Designing a nanobody against a phage DUF6950 domain

An arginine stands out at this site on a DUF6950 domain-containing protein from unclassified Caudoviricetes. It sits in a loop, with two glutamates nearby in the sequence and hydrophobic side chains on neighbouring strands and helices. All structures and binding changes here come from computation, and none has been checked by experiment.

Target: MRIQNWPRVIADQIKEHSNIPFEWGKKDCCLAVADIVNLYAGFDIAEDFRGKYKTLLGSKRALKTYGQGDIKSTIDTMMTEIPVEEAGRGDLALVKTEAGESLAILFSTRAWAMGENGMVALTMDKVICTWRVE

Starting nanobody: EVQLVESGGGLVQTGGSLRLSCTASGSVSLNGETGWYRQVPGTQYELVAGIGFFDRLKYEDSVKGRFTISRDNAKNTLYLQMNSLKPEDTGMYYCAGDDLDTLLYSWGQGTQVTVSS

Predicted complex (target, then binder):
């Protein structure tokens, strides 16, 4: 699943996303992360959601319609949850922010999530759960 | 510029001990994922001992019980205590740290360990 030079891909993508504005339905808390995972692991966890919403409210409706109602339950149908203490570089995480839940990529001992003006590094205490990216 | 410096290698007899040190500076941190790697002549690099996310320790099977990885966060320094050394432990030992500017691992120049019969 992961490509040979996957750490370089993640590093480059984090840098490329450093100045991209948050936009529901394009580069948001889930789709930005899904785009990056697709590049280094070759599968699109957000395939069923693309083109289905343009707003916060639309994203919640899309989770009910095309997912399992929330982010964690939806990802659980596609990926294997692992204990947080077993997670490492390139694994997927769910993080808690003041704005709600977001997907993140574990890298450089941080959880990288899409913020208002690009990807930001969150400390590991923000991680709720993790999934193995094969 | 050199941001990782390994030291402590040398020539030692079978059964002897060495303590390797690695000091990081600049943008390189040994406070996150870090470890010691070695290259035995004619082989690829292999992880000898590492400290991962959540401070998990990992050792190559052939060194378990003989080698101990540790670090001193105040000195930004990583150590490898190598006991009961064997000729097959001979090789160039490298320290790897997390470069916070590139988001990739950074490596030192290495320190040679030679174990004689």

Numbering runs sequentially along each chain, with no antibody scheme. Mutations are always in the binder, and each candidate is built on and compared with the incumbent, the best design so far.

The first candidate combines E33Q in CDR1 with L103Y in CDR3. Binder Glu33 rests against target Arg89 and Thr109, while Leu103 fills a hydrophobic patch formed by target Ala11, Ile14, Phe107 and Trp112. The result is a large predicted loss, with no reliable placement of the binder. Tyrosine may be too bulky for the patch, though the two effects cannot be separated.

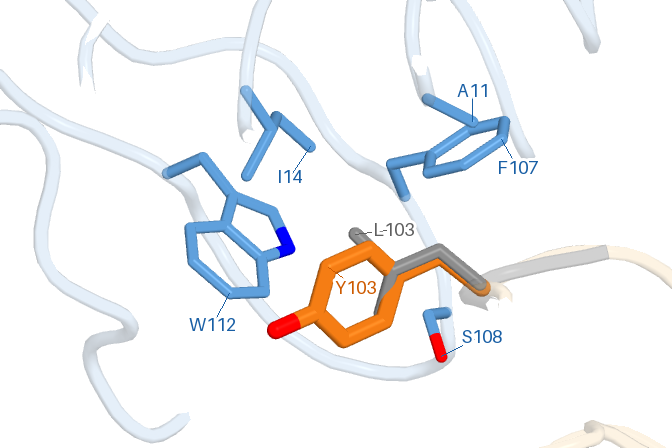
L103Y beside target Ala11, Ile14, Phe107 and Trp112, with the old side chain gray, the new one orange and target residues blue. These views use one predicted model apiece and draw its polar contacts as dashes; some don't hold up in repeat predictions, and the text doesn't count them.

G32L and D101G alter peripheral positions: Gly32 in CDR1 grazes target Thr109, and Asp101 in CDR3 grazes target Lys15. A predicted loss follows, and the binding mode becomes uncertain. Removing one glycine and adding another could change the shape of both loops.

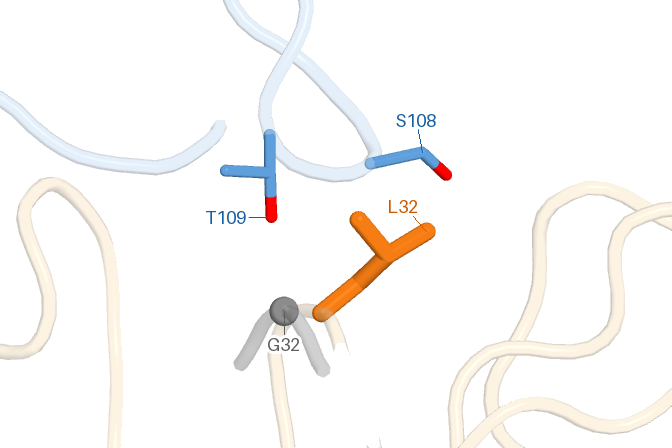
G32L near target Ser108 and Thr109.

Next come F54Y and L103I. Phe54 in CDR2 lies against target Val84, Glu85 and Met124, and Leu103 occupies its hydrophobic patch. Conservative as they look, the pair brings a large predicted loss and no dependable complex. Either an added hydroxyl or a branch closer to the backbone might spoil a close fit.

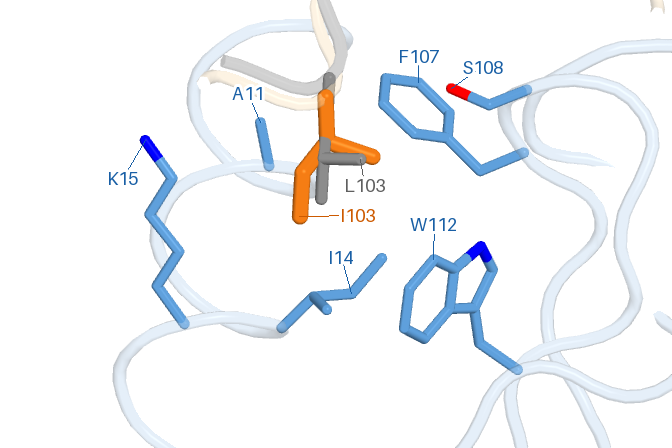
L103I among target Ala11, Ile14, Phe107 and Trp112.

E33Y replaces the glutamate beside target Arg89, and R56N replaces a CDR2 arginine that hydrogen-bonds to the backbone of target Glu85 and Glu86. This is a predicted loss, without a trustworthy structure. Asparagine may be too short to reach that backbone, or tyrosine too large for its place.

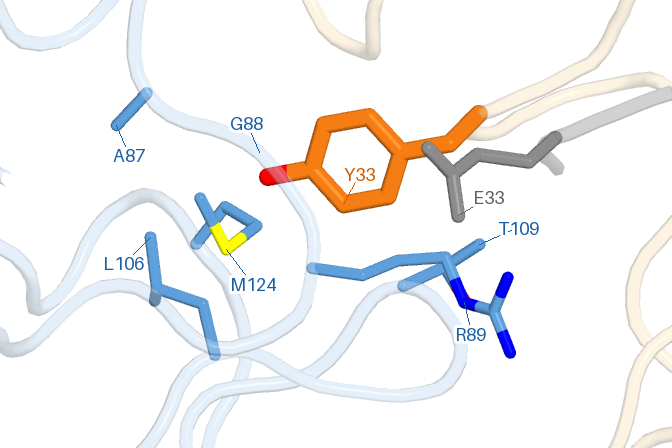
E33Y near target Gly88, Arg89 and Thr109.

F53W and D98Q follow. Phe53 in CDR2 nests among target Gly88, Arg89, Leu106, Thr109 and Met124, while Asp98 in CDR3 touches target Ser108. The predicted loss is large, and the binder finds no clear position. Tryptophan could overfill the pocket, and glutamine removes a negative charge near the arginine.

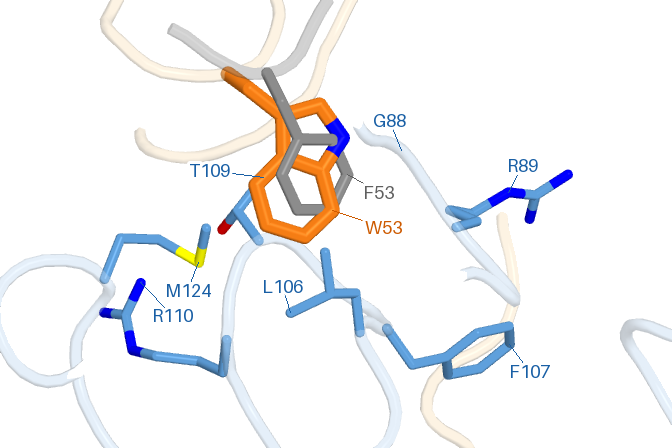
F53W among target Gly88, Arg89, Leu106, Thr109 and Met124.

G52T and R56Y both change CDR2, where Gly52 has no stable contact and Arg56 bonds to the backbone of target Glu85 and Glu86. Together they give a predicted gain and become the incumbent. Thr52 hydrogen-bonds to the Glu85 backbone and touches Glu86, while Tyr56 lies against both glutamates and bonds to Glu86. Binder Glu33 leaves target Thr109 and bonds to the Arg89 backbone, and Leu103 adds target Ser108. Engaging the acidic stretch from two positions probably helps, though neither mutation can claim the credit alone.

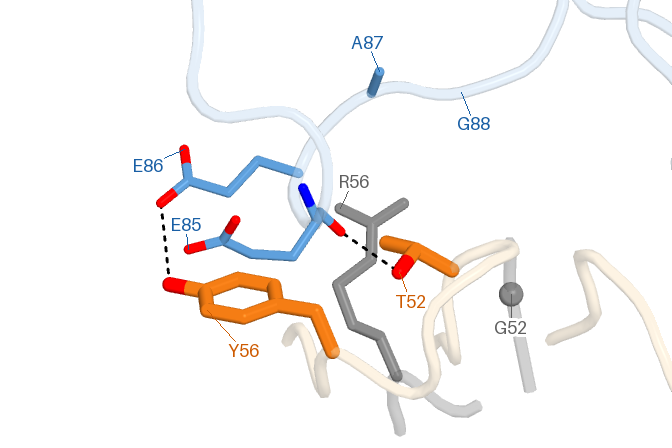
R56Y and G52T alongside target Glu85, Glu86, Ala87 and Gly88.

The next candidate pairs G32V, at the glycine skimming target Thr109, with Y105E, at a CDR3 tyrosine resting on target Arg89. It suffers a large predicted loss and cannot be placed with confidence. Glutamate should complement arginine, so suspicion leans toward valine restricting the CDR1 backbone.

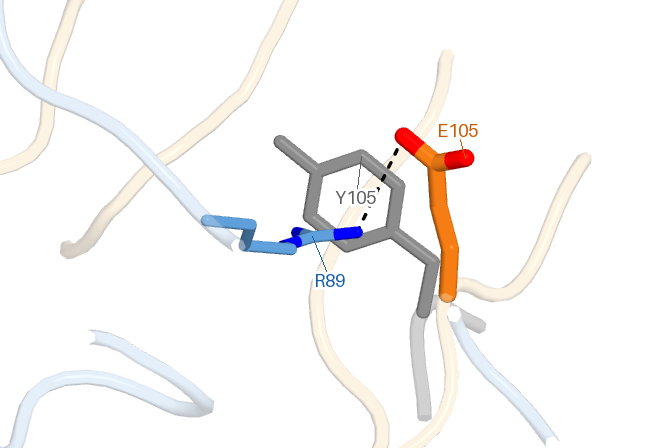
Y105E next to target Arg89.

Y56S removes the ring lying on target Glu85 and Glu86, and T102V changes a CDR3 threonine that brushes target Ala11 and Lys15. Again the predicted loss is large, with no settled binding mode. Serine keeps a hydroxyl but probably lacks the reach and surface of tyrosine.

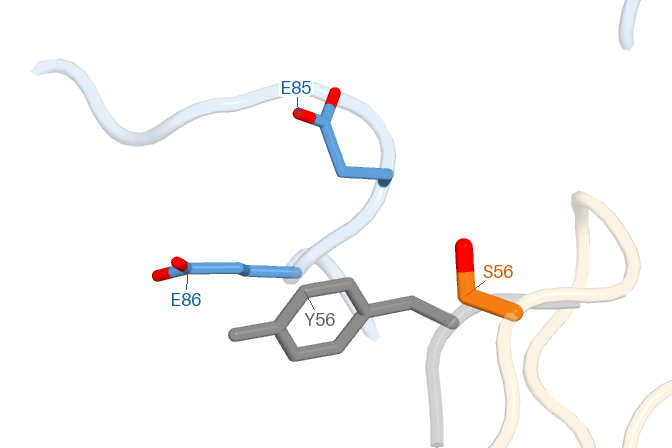
Y56S beside target Glu85 and Glu86.

L103T and L104T replace adjacent leucines, the first in the patch around target Phe107 and Trp112, the second against Pro7, Arg8 and Ala11 of a target helix. A large predicted loss results, leaving the complex undefined. Small polar side chains would cover this largely nonpolar surface poorly.

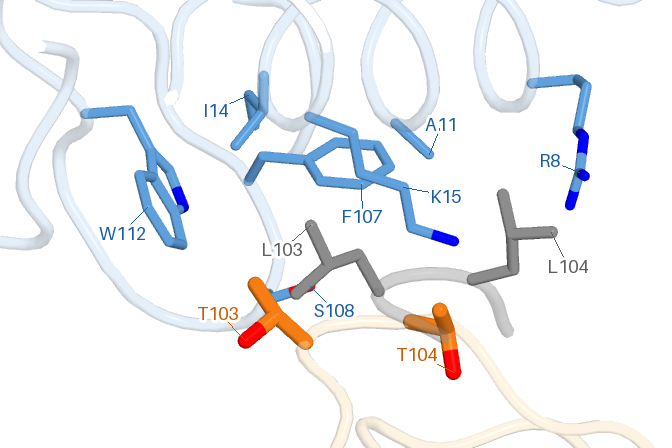
L103T and L104T facing target Arg8, Ala11, Ile14, Phe107 and Trp112.

Y105F alone removes the hydroxyl from the ring on target Arg89. Predicted binding is essentially unchanged, and the incumbent stays. Phenylalanine makes the same contact, so the hydroxyl appears dispensable.

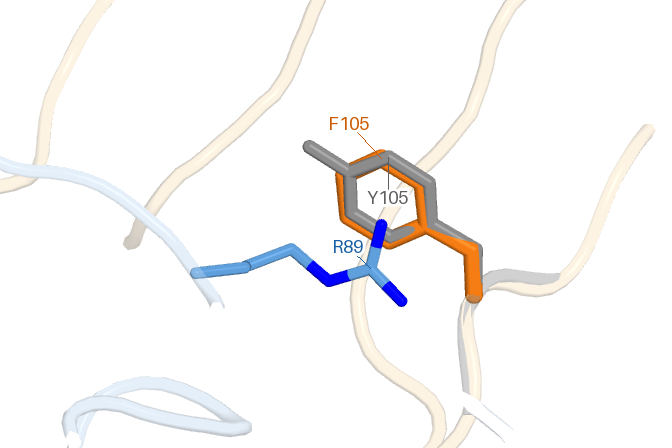
Y105F against target Arg89.

Y56T, also alone, shortens the residue that covers target Glu85 and bonds to Glu86. The outcome is a predicted loss. Thr56 only skims Glu85, binder Thr52 slips off Glu86, and binder Glu33 loses its bond to the Arg89 backbone. The tyrosine seems to help seat its neighbours as well as making its own contacts.

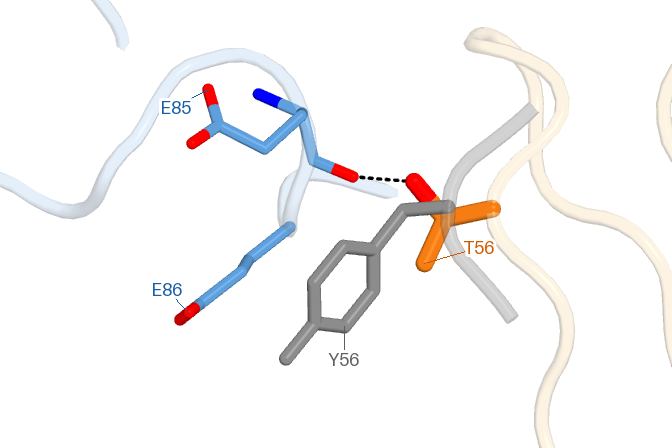
Y56T near target Glu85 and Glu86.

F53K and Y105E put charges in place of two rings, one in the pocket by target Leu106 and Met124, the other on target Arg89. They produce a predicted loss. Binder Glu105, Glu33 and Asp98 all form salt bridges with Arg89, and Glu105 also reaches target Phe107 and Ser108. However, Lys53 retains only Thr109 and Met124, and Leu103 loses target Ala11, Phe107 and Ser108. The new charge pairs apparently cannot make up for the lost packing.

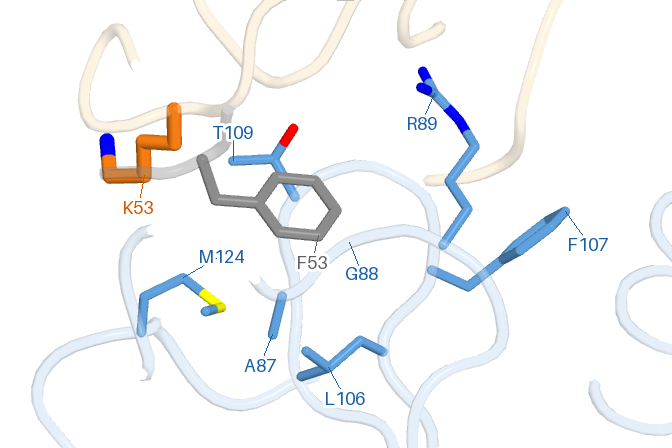
F53K near target Arg89, Leu106, Thr109 and Met124.

Y105Q exchanges the ring on target Arg89 for a neutral amide. This brings a predicted gain and is carried forward. Gln105 still touches Arg89, which now forms salt bridges with binder Glu33 and Asp98 and a hydrogen bond with the Glu33 backbone, although Thr52 and Tyr56 lose target Glu86. The same bridges appeared with Glu105, so a slimmer, flexible side chain here may give the arginine room to reach its partners.

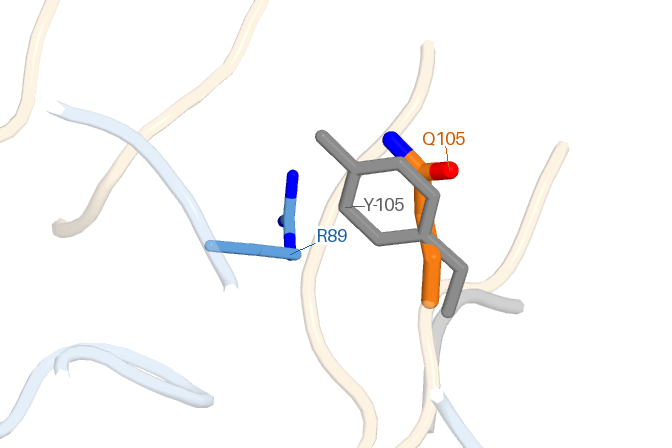
Y105Q beside target Arg89.

Y56E changes the tyrosine now touching only target Glu85, and G97H enlarges a CDR3 glycine at the edge of target Arg89. The pair shows a large predicted loss and no credible binding mode. Glu56 would face like charges, and histidine could crowd the arginine.

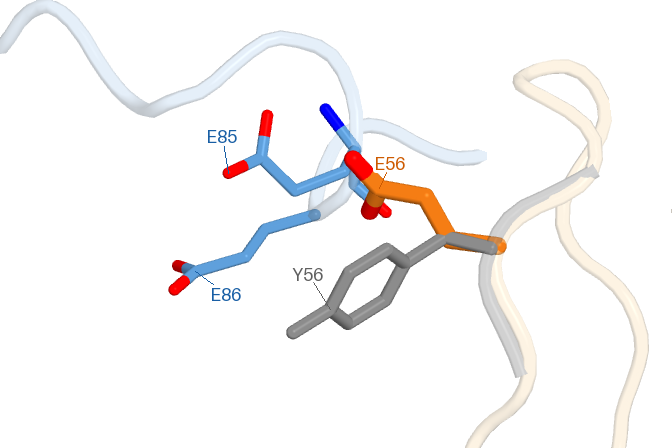
Y56E near target Glu85 and Glu86, with the variant laid onto the earlier design's pose.

Y56R restores the original arginine opposite target Glu85, while L100D changes a CDR3 leucine in light contact with target Ser108 and Thr109. Here too there is a large predicted loss. Arg56 hardly meets Glu85 despite its opposite charge, and Asp100 holds no lasting contact. Binder Glu33 and Asp98 now bond to target Thr109, and Glu33 gives up its hydrogen bonds and salt bridge to Arg89, a shift that probably costs more than it returns.

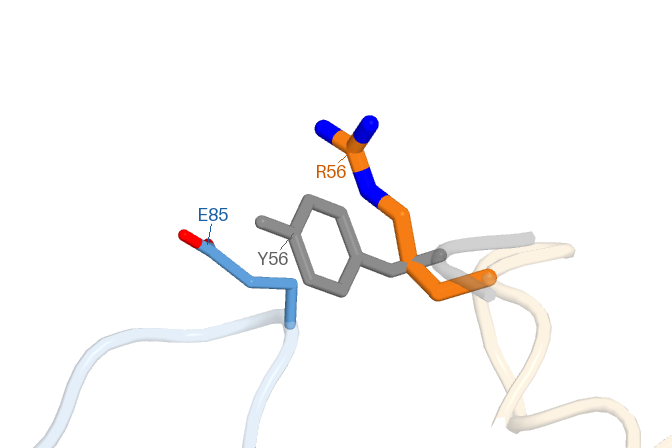
Y56R opposite target Glu85.

G32N by itself adds a side chain to the glycine grazing target Thr109. That suffices for a large predicted loss, and the binder's position becomes unreliable. So faint a contact does not explain it. Since leucine and valine also featured in losses, the loop may need glycine's flexibility or small size.

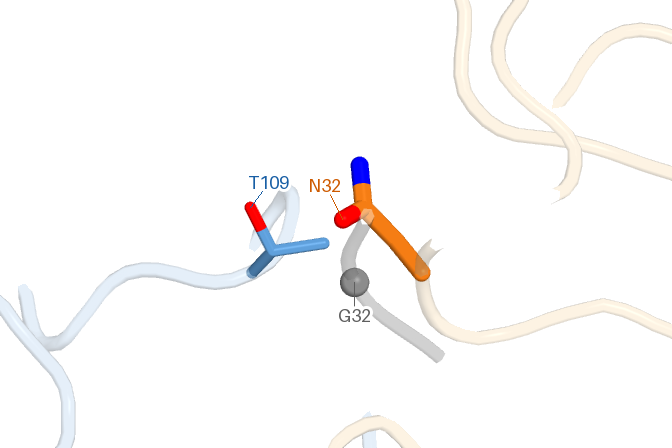
G32N near target Thr109.

L103W and L104F enlarge the leucines on the target's Phe107 patch and the helix bearing Ala11. The predicted loss is large, with no convincing complex. Given the earlier variants, this surface seems to select for leucine's shape as well as its hydrophobicity.

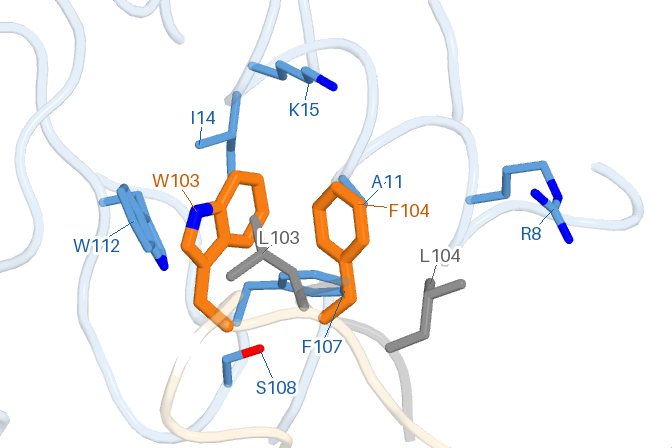
L103W and L104F facing target Arg8, Ala11, Ile14, Phe107 and Trp112.

E33Q neutralises the glutamate that is salt-bridged and hydrogen-bonded to target Arg89, and T52N replaces the threonine bonded to the target Glu85 backbone. A predicted gain makes this the incumbent. Asn52 bonds to the backbone of target Val84, Glu85 and Ala87. Gln33 gives up the salt bridge but still touches Arg89 and bonds to it through its own backbone, while Phe53 adds target Ser108 and Leu100 settles on Thr109. Asparagine's wider bonding is a plausible cause, though untested alone. E33Q also appeared in the first candidate, which suggests that L103Y drove that loss.

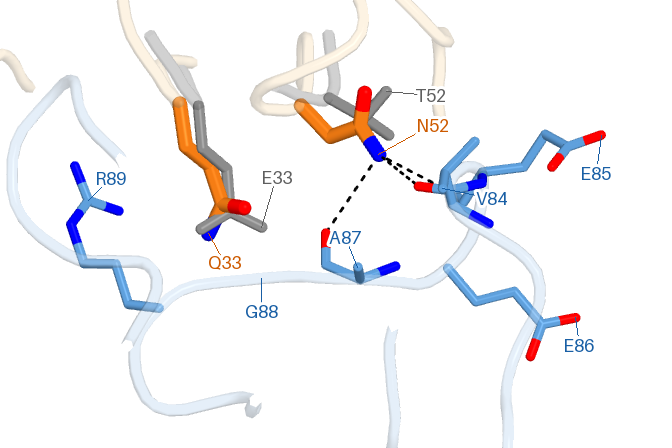
E33Q and T52N along the target stretch from Val84 to Arg89.

This design is the best overall. It carries E33Q, G52N, R56Y and Y105Q, has a confidently modelled interface, and represents a large predicted gain over the start.

Final nanobody: EVQLVESGGGLVQTGGSLRLSCTASGSVSLNGQTGWYRQVPGTQYELVAGINFFDYLKYEDSVKGRFTISRDNAKNTLYLQMNSLKPEDTGMYYCAGDDLDTLLQSWGQGTQVTVSS

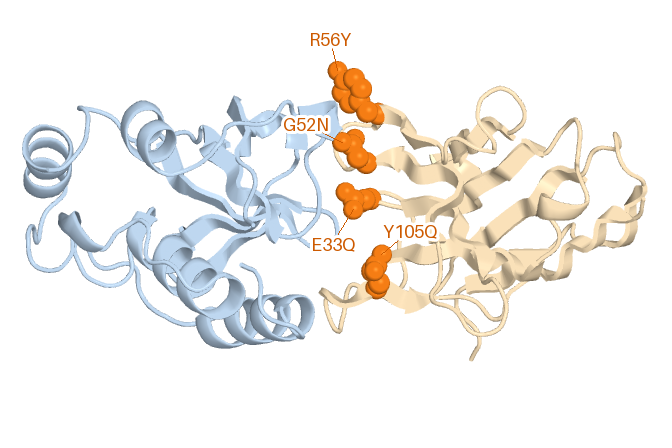
The final complex, with the target pale blue, the binder pale orange and side chains that differ from the start as orange spheres.

For this target, the predictions favor keeping the hydrophobic anchors: binder Phe53 in the pocket by target Leu106 and Met124, Phe54 on Val84 and Met124, and Leu103 and Leu104 across the Phe107 patch and adjoining helix. Every candidate that altered them showed a predicted loss, though always with two mutations at once. Around target Arg89, they favor binder Asp98 as a charged partner, with neutral glutamines at 33 and 105. Along the target's acidic stretch, they favor asparagine at 52 to bond with the backbone and tyrosine at 56 to lie against Glu85. They argue against replacing binder Gly32, putting a short or charged residue at 56, reshaping the leucines, or trading hydrophobic packing for extra salt bridges.